# Substitutions at the interface of a nanobody designed against HutX

The starting design was a 122-residue nanobody modelled against HutX, a cytosolic heme utilization carrier protein from Pasteurellaceae.

Target sequence: MHTLKQQIADYIAQNPLSITLEMAEHFQQPEGNILCALPEEFVRIFSAERAVEIMTEISEWGTFTTIIEKEGSIFEIKDRFPTGMVGRGYYNLNMKDNEGTLHGHLKLSNLAQIAFVSLPFRGKESYNIAFIANNGQTIFKVYLGRDEQRQLFPHQVEKFKQFI

Starting nanobody: QVQLQESGGGLVQAGGSLRLSCTTSGFISSIYVMSWFRQAPGEEREFVGAIKVKDGRTYYADSVKGRFTISRDNAKNTFYLQMNSLKTEDTAVYYCAALVVRRRDFTSELYWGQGTQVTVSS

Predicted starting complex, target first:
């Protein structure tokens, strides 16, 4: 019997074009459990205590693609990650109407971990920051943005790599 | 940047053998896994086999198990695909692909070779 981490490493070797949602389906695991069990080469895991710090930081990095997946449906927001304010147990996104299109309330008590992921997406260089719930499901992911030529923004890649 | 170059393709009769090479421009130690894929005309690219560089563990598609073997020569920065008992359905362009991890930079990238043609005649 192999650990989930070893099973994922074997799967990546055989399926280098796969994405973490496909791994979640294959292993019958919430995507957040897959992310936390990725080989250390592909992931850095941070405590939920750093969530407000991280969200504040990335709000200054420019345009992202934010992905929300629910029951197989995928919603994409291509805009800056908004600023927010803590209140009533939530991080309240975009409280000022002029800070991008994403508006909402992230319940901080349900957040378990944050993953910085360096794993190709369908064979293309890709980076994301995933916010993982207590039950192991991914709440949302913030993919580093791309310009009109589909190139990653160098300043975002630099900031992503340096975050510790 | 890693560059991959396949060689060793050609025409061979069914039942015969070929050995493909994949030479890398970088050190093998930066490669997390080296994979072989193949693509026949009008079909999607198909996994053939892989070797995980750190521990040498190999993986093979069911269609090639027992006939194909992956090995490496660290001194030459080269990976091999030994293909025995070849069948006409093995005819395809064969590609090597490297998933490269640079831990210092926290990056991972997938690189592909240009491919080499293998033709198995009856």
């Amino acid at each position: 019997m192999h650990t989930l981490k070893q099973q994922i490493a074997d799967y990546i070797a055989q399926n280098p074009l796969s994405i973490t949602l496909e791994m979640a389906e294959h292993f019958q695991q919430p995507e957040g459990n897959i992310l936390c069990a990725l080989p250390e080469e592909f992931v850095r895991i941070f405590s939920a205590e750093r969530a407000v710090e991280i969200m504040t930081e990335i709000s200054e990095w420019g345009t992202f693609t934010t992905i929300i997946e629910k029951e197989g449906s995928i919603f994409e927001i291509k805009d800056r990650f908004p600023t927010g304010m803590v209140g009533r147990g939530y991080y309240n996104l975009n409280m000022k109407d002029n800070e991008g299109t994403l508006h909402g309330h992230l319940k901080l008590s349900n957040l378990a971990q944050i993953a910085f992921v360096s794993l190709p997406f369908r064979g293309k260089e890709s980076y994301n920051i995933a916010f993982i719930a207590n039950n192991g499901q991914t709440i949302f992911k913030v993919y580093l943005g791309r310009d009109e030529q589909r190139q990653l923004f160098p300043h975002q890649v630099e900031k992503f790599k340096q975050f510790i | 940047q890693v560059q991959l170059q396949e060689s060793g393709g050609g025409l061979v009769q069914a039942g015969g053998s070929l050995r493909l090479s994949c030479t890398t421009s970088g050190f093998i130690s930066s490669i997390y896994v080296m994979s072989w894929f193949r693509q026949a005309p009008g079909e999607e690219r198909e996994f053939v086999g892989a070797i995980k560089v750190k521990d040498g563990r190999t993986y093979y598609a069911d269609s090639v198990k027992g006939r194909f073997t992956i090995s490496r020569d660290n001194a030459k920065n080269t990976f091999y695909l030994q293909m025995n008992s070849l069948k006409t359905e093995d005819t395809a362009v064969y590609y090597c692909a490297a998933l490269v991890v640079r831990r210092r930079d926290f990056t991972s990238e997938l690189y592909w070779g240009q491919g080499t043609q293998v033709t198995v005649s009856s």

Numbering runs sequentially along each chain, without an antibody scheme. In the binder's CDR3, F106 lay against target F42, V43, R44, F116, S118 and F160, while S108 hydrogen-bonded to the backbone of target S118. CDR1 met target A13, E41 and F42, CDR2 faced the helix bearing target D10 and Q14, and the framework reached target P16 and L17. All structures and binding effects were computed, not measured. Each design derived from the best so far, called the parent.

## 1. S30G, V101P, D105G and E109D

These substitutions seemed to leave predicted affinity far lower. In the parent, V101 had touched target E41 and F42, D105 target K161, and E109 target E125, while S30 had no regular partner. The variant could not be placed reliably. Proline and glycine may have disturbed the loops, but no single substitution could be blamed.

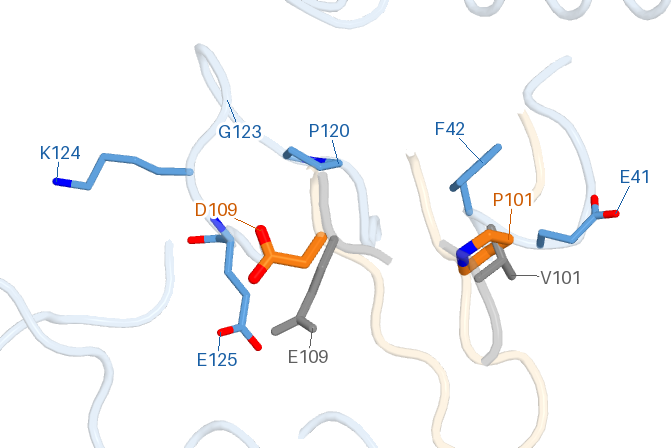
E109D and V101P near target E41, F42 and E125, with old side chains gray, new ones orange and target residues blue. In every panel, a dashed line is a polar contact in that particular model; the discussion ignores those that don't recur across predictions.

## 2. V101L, R103Y, D105G and F106Y

This variant was predicted to bind less strongly than the parent. Binder L101 kept valine's contacts, but Y103 lost the salt bridge to target E41 and G105 left target K161. Binder Y106 met target E41, R44 and S118 while giving up the hydrophobic cluster around target F42. Its hydroxyl may have suited that cluster poorly, although the effect was not isolated.

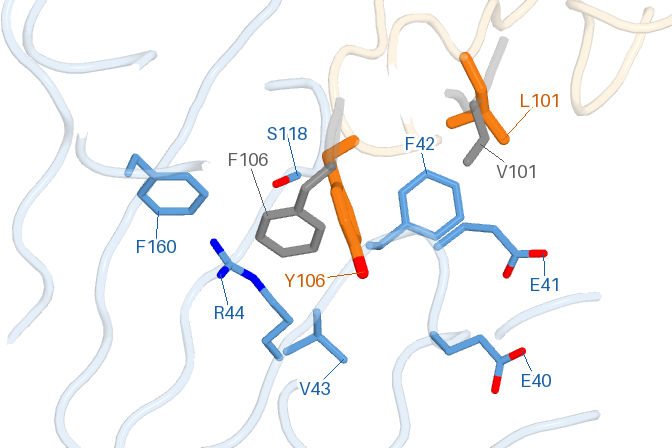
F106Y and V101L near target E41, F42, R44 and S118.

## 3. E109Y

As far as predicted binding went, E109Y was detrimental. Tyrosine still rested against target E125 and removed a pairing of negative charges, while binder L110 lost target P16. Relieving the repulsion was apparently not enough.

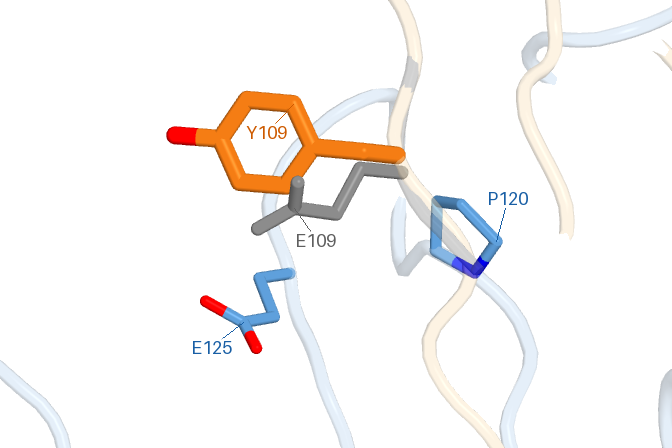
E109Y beside target P120 and E125.

## 4. Y59D

Y59D appeared to leave modelled affinity far lower. The CDR2 tyrosine had lain along target D10, A13 and Q14 and hydrogen-bonded to D10; aspartate only hydrogen-bonded to Q14. Losing the ring and bringing an acid near target D10 probably outweighed new hydrogen bonds from binder S35 and R57 to target A13 and Q6.

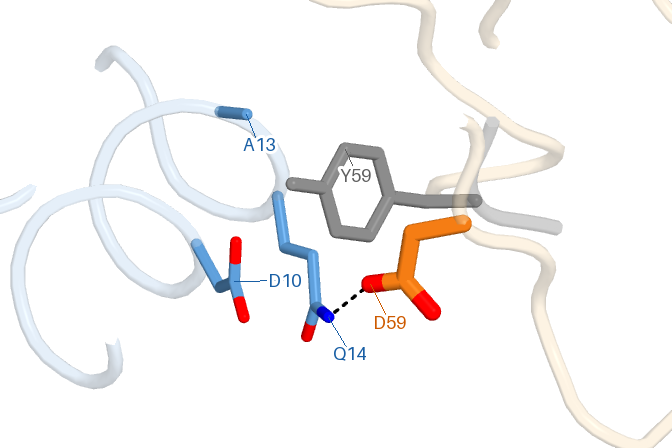
Y59D beside target D10, A13 and Q14.

## 5. S35D, Y59N, R103T and E109D

When binding was computed, this variant proved far weaker than the parent. It lacked the Y59 ring and the R103 charge that had paired with target E41. It also put an acid at binder position 35, which had grazed target A13 and P16, and kept one at 109. Its placement was too uncertain for contacts to explain the loss.

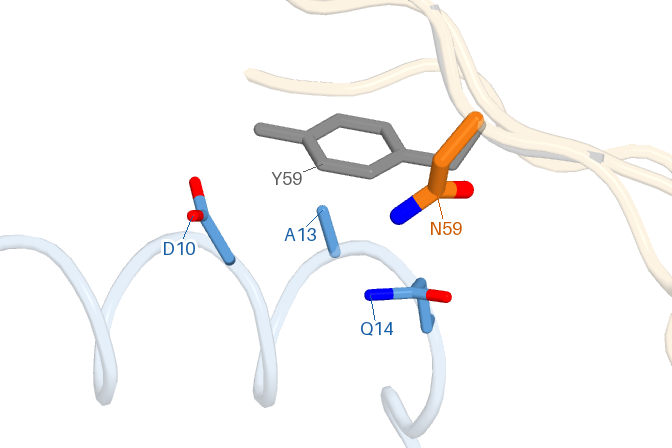
Y59N, laid onto the parent's pose, with target D10, A13 and Q14.

## 6. R57H

For predicted binding, R57H was about neutral and was not retained. Histidine gave up the CDR2 salt bridge to target D10, but binder K52 formed one instead, possibly compensating. Binder R103 shifted its packing from target E41 to E40.

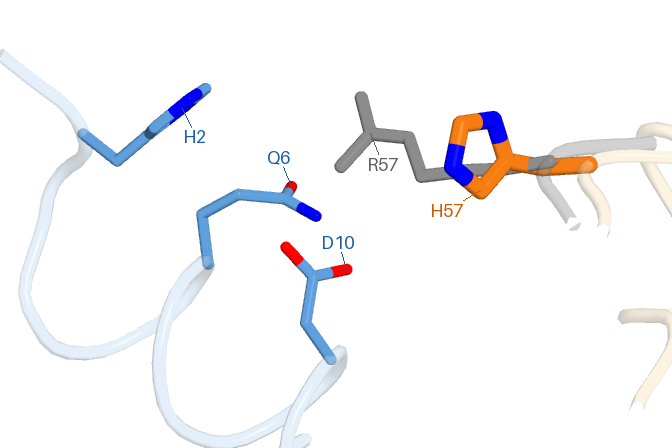
R57H with target H2, Q6 and D10.

## 7. E109R

E109R seemed to leave predicted affinity higher, and this design became the parent. Arginine stayed against target E125 and turned repulsion into a salt bridge, while binder K52 gained one with target D10. Binder L110 lost target P16, just as with tyrosine, so the complementary charge was the likelier reason for their different outcomes.

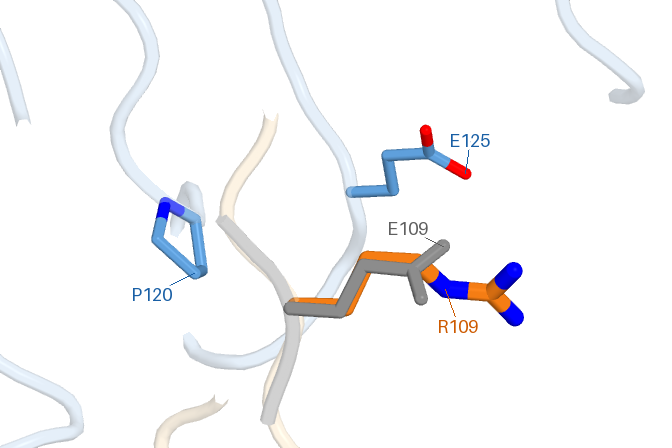
E109R beside target P120 and E125.

## 8. R103K

The R103K variant was expected to bind about as strongly as the parent, which was kept. Arginine had rested on target E41, whereas lysine only brushed target E40, and binder K52 lost its bridge to target D10. Neither lost contact appeared essential.

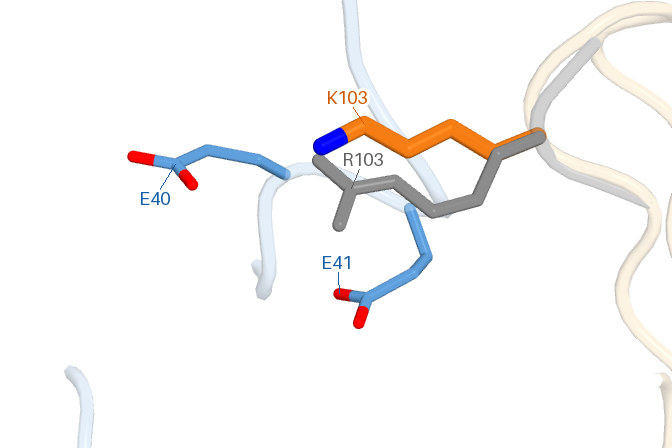
R103K beside target E40 and E41.

## 9. Y32W

In terms of modelled binding, Y32W was beneficial and was carried forward. The CDR1 tyrosine had touched target E41 and F42. Tryptophan kept both and also reached target A9, I12, A13 and P39. Its larger ring probably helped by covering the mostly nonpolar surface between these helical segments.

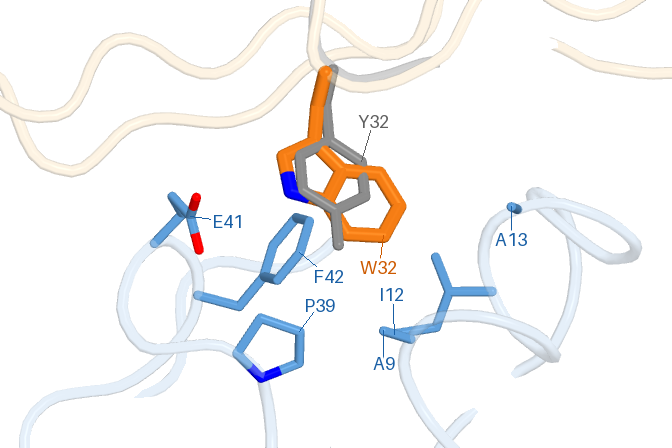
Y32W among target A9, I12, A13, P39, E41 and F42.

## 10. V33A, V101T, R104K and D105E

Together these substitutions appeared to raise predicted affinity, and all passed into the parent. Binder A33 still touched target A13, and T101 still met target E41 and F42. Binder K104, like the arginine, had no lasting partner; E105 only skimmed target K161, and T107 lost target Y127. The contacts did not explain the gain or single out a substitution.

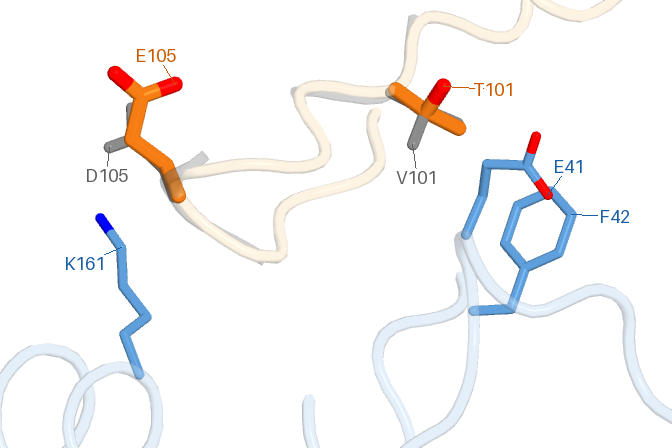
V101T and D105E with target E41, F42 and K161.

## 11. S35G, E105G, T107I and S108M

This variant was computed to bind less strongly than the parent. Binder G35 lost the hydrogen bond to the backbone of target A13, and M108 exchanged those to target S118 and L119 for broader packing. Binder I107 added target Y127 and G105 made only glancing contacts, while L99 and T101 left target F42. The new packing may not have repaid these losses.

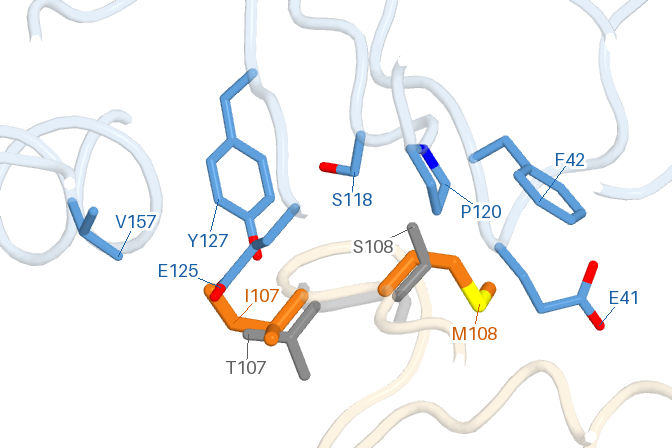
S108M and T107I near target F42, S118, P120 and Y127.

## 12. F106E

As far as predicted binding went, F106E was severely detrimental. Phenylalanine had occupied the patch formed by target F42, V43, R44, F116, S118 and F160. Glutamate abandoned it, making only a backbone hydrogen bond to target K161, and binder A33 and S108 lost their packing too. A carboxylate was presumably too costly to bury there.

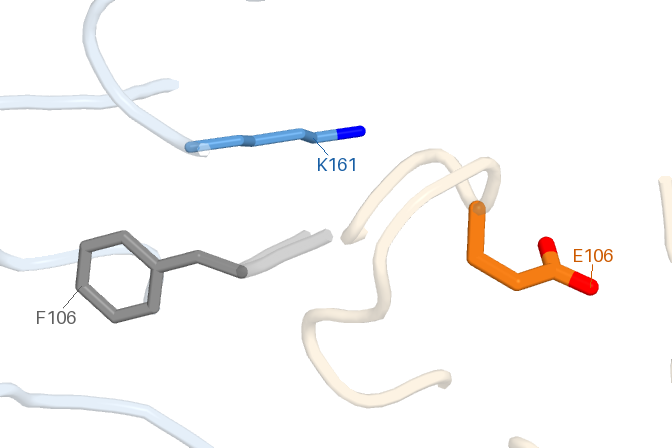
F106E with target K161, the parent laid onto the new pose.

## 13. R57N

R57N seemed to leave computed affinity about where it was, and the parent stood. Asparagine lost the salt bridge to target D10 and found no other stable partner. As with histidine, this suggested that the arginine was dispensable, perhaps because binder K52 also paired with that aspartate.

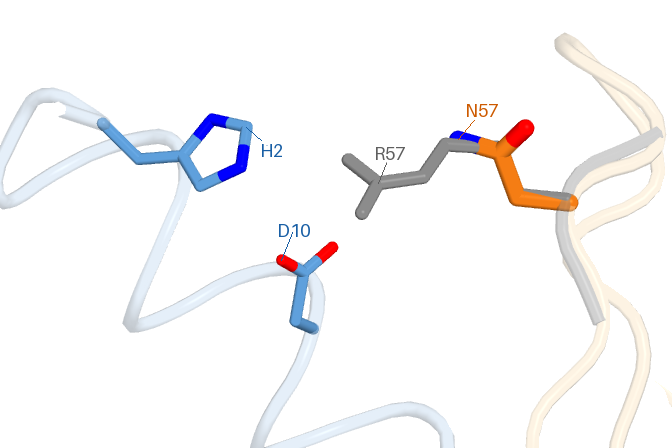
R57N with target H2 and D10.

## 14. S108E

The S108E variant was predicted to bind more weakly than the parent. Serine had sat against target F42 and hydrogen-bonded to the backbone of target S118 and L119. Glutamate bonded to target Y127 instead, and binder F106 lost target F42 and V43. Like methionine, it was probably too long to fit against the strand.

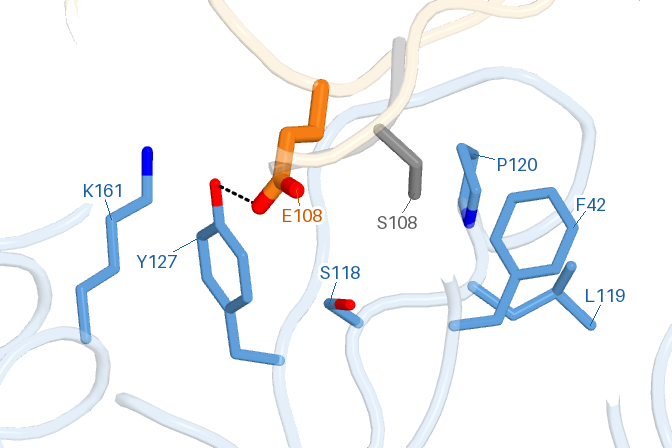
S108E near target F42, S118, L119 and Y127.

## 15. F106D

For modelled binding, F106D was strongly detrimental. Like glutamate, aspartate traded the whole hydrophobic patch for a backbone hydrogen bond to target K161. New contacts from binder T107 and L110 to target E125 and G123 did not make up for it. The failure of both acids pointed to charge and loss of the ring rather than length.

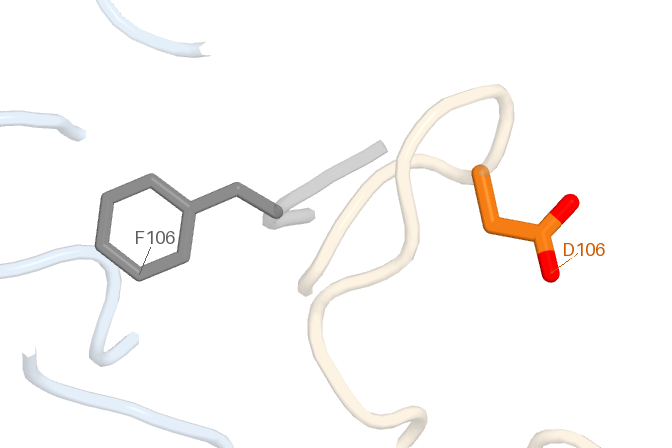
F106D, with the parent laid onto the new pose.

## What HutX wants from a binder

The best design was design 10, carrying Y32W, V33A, V101T, R104K, D105E and E109R. It was predicted to bind far better than the start, with a confidently modelled interface.

Final nanobody: QVQLQESGGGLVQAGGSLRLSCTTSGFISSIWAMSWFRQAPGEEREFVGAIKVKDGRTYYADSVKGRFTISRDNAKNTFYLQMNSLKTEDTAVYYCAALVTRRKEFTSRLYWGQGTQVTVSS

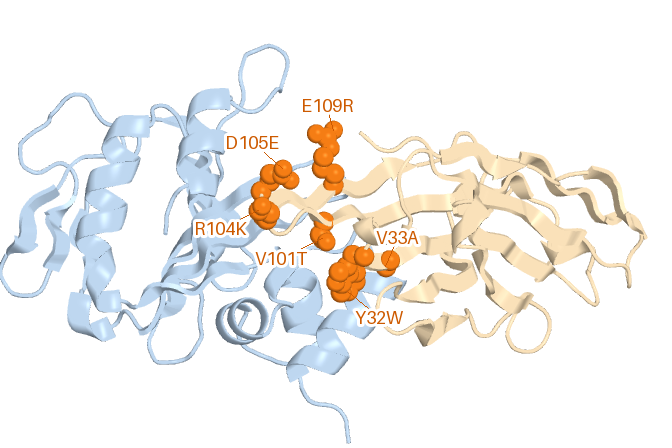
The final complex, with the target pale blue, the binder pale orange and substituted side chains as orange spheres.

The predictions favored aromatic anchors on the binder: phenylalanine at 106 against target F42, F116 and F160, tryptophan at 32 spanning target I12 and F42, and tyrosine at 59 along target D10, A13 and Q14. They also favored a small hydrogen-bonding serine at 108 beside the target strand, and a positive arginine at 109 opposite target E125. Binder position 57 tolerated histidine or asparagine, and 103 tolerated lysine. They argued against acids at binder positions 59, 106 and 108, tyrosine at 109 and, less certainly because these came only in combinations, proline or glycine within CDR3.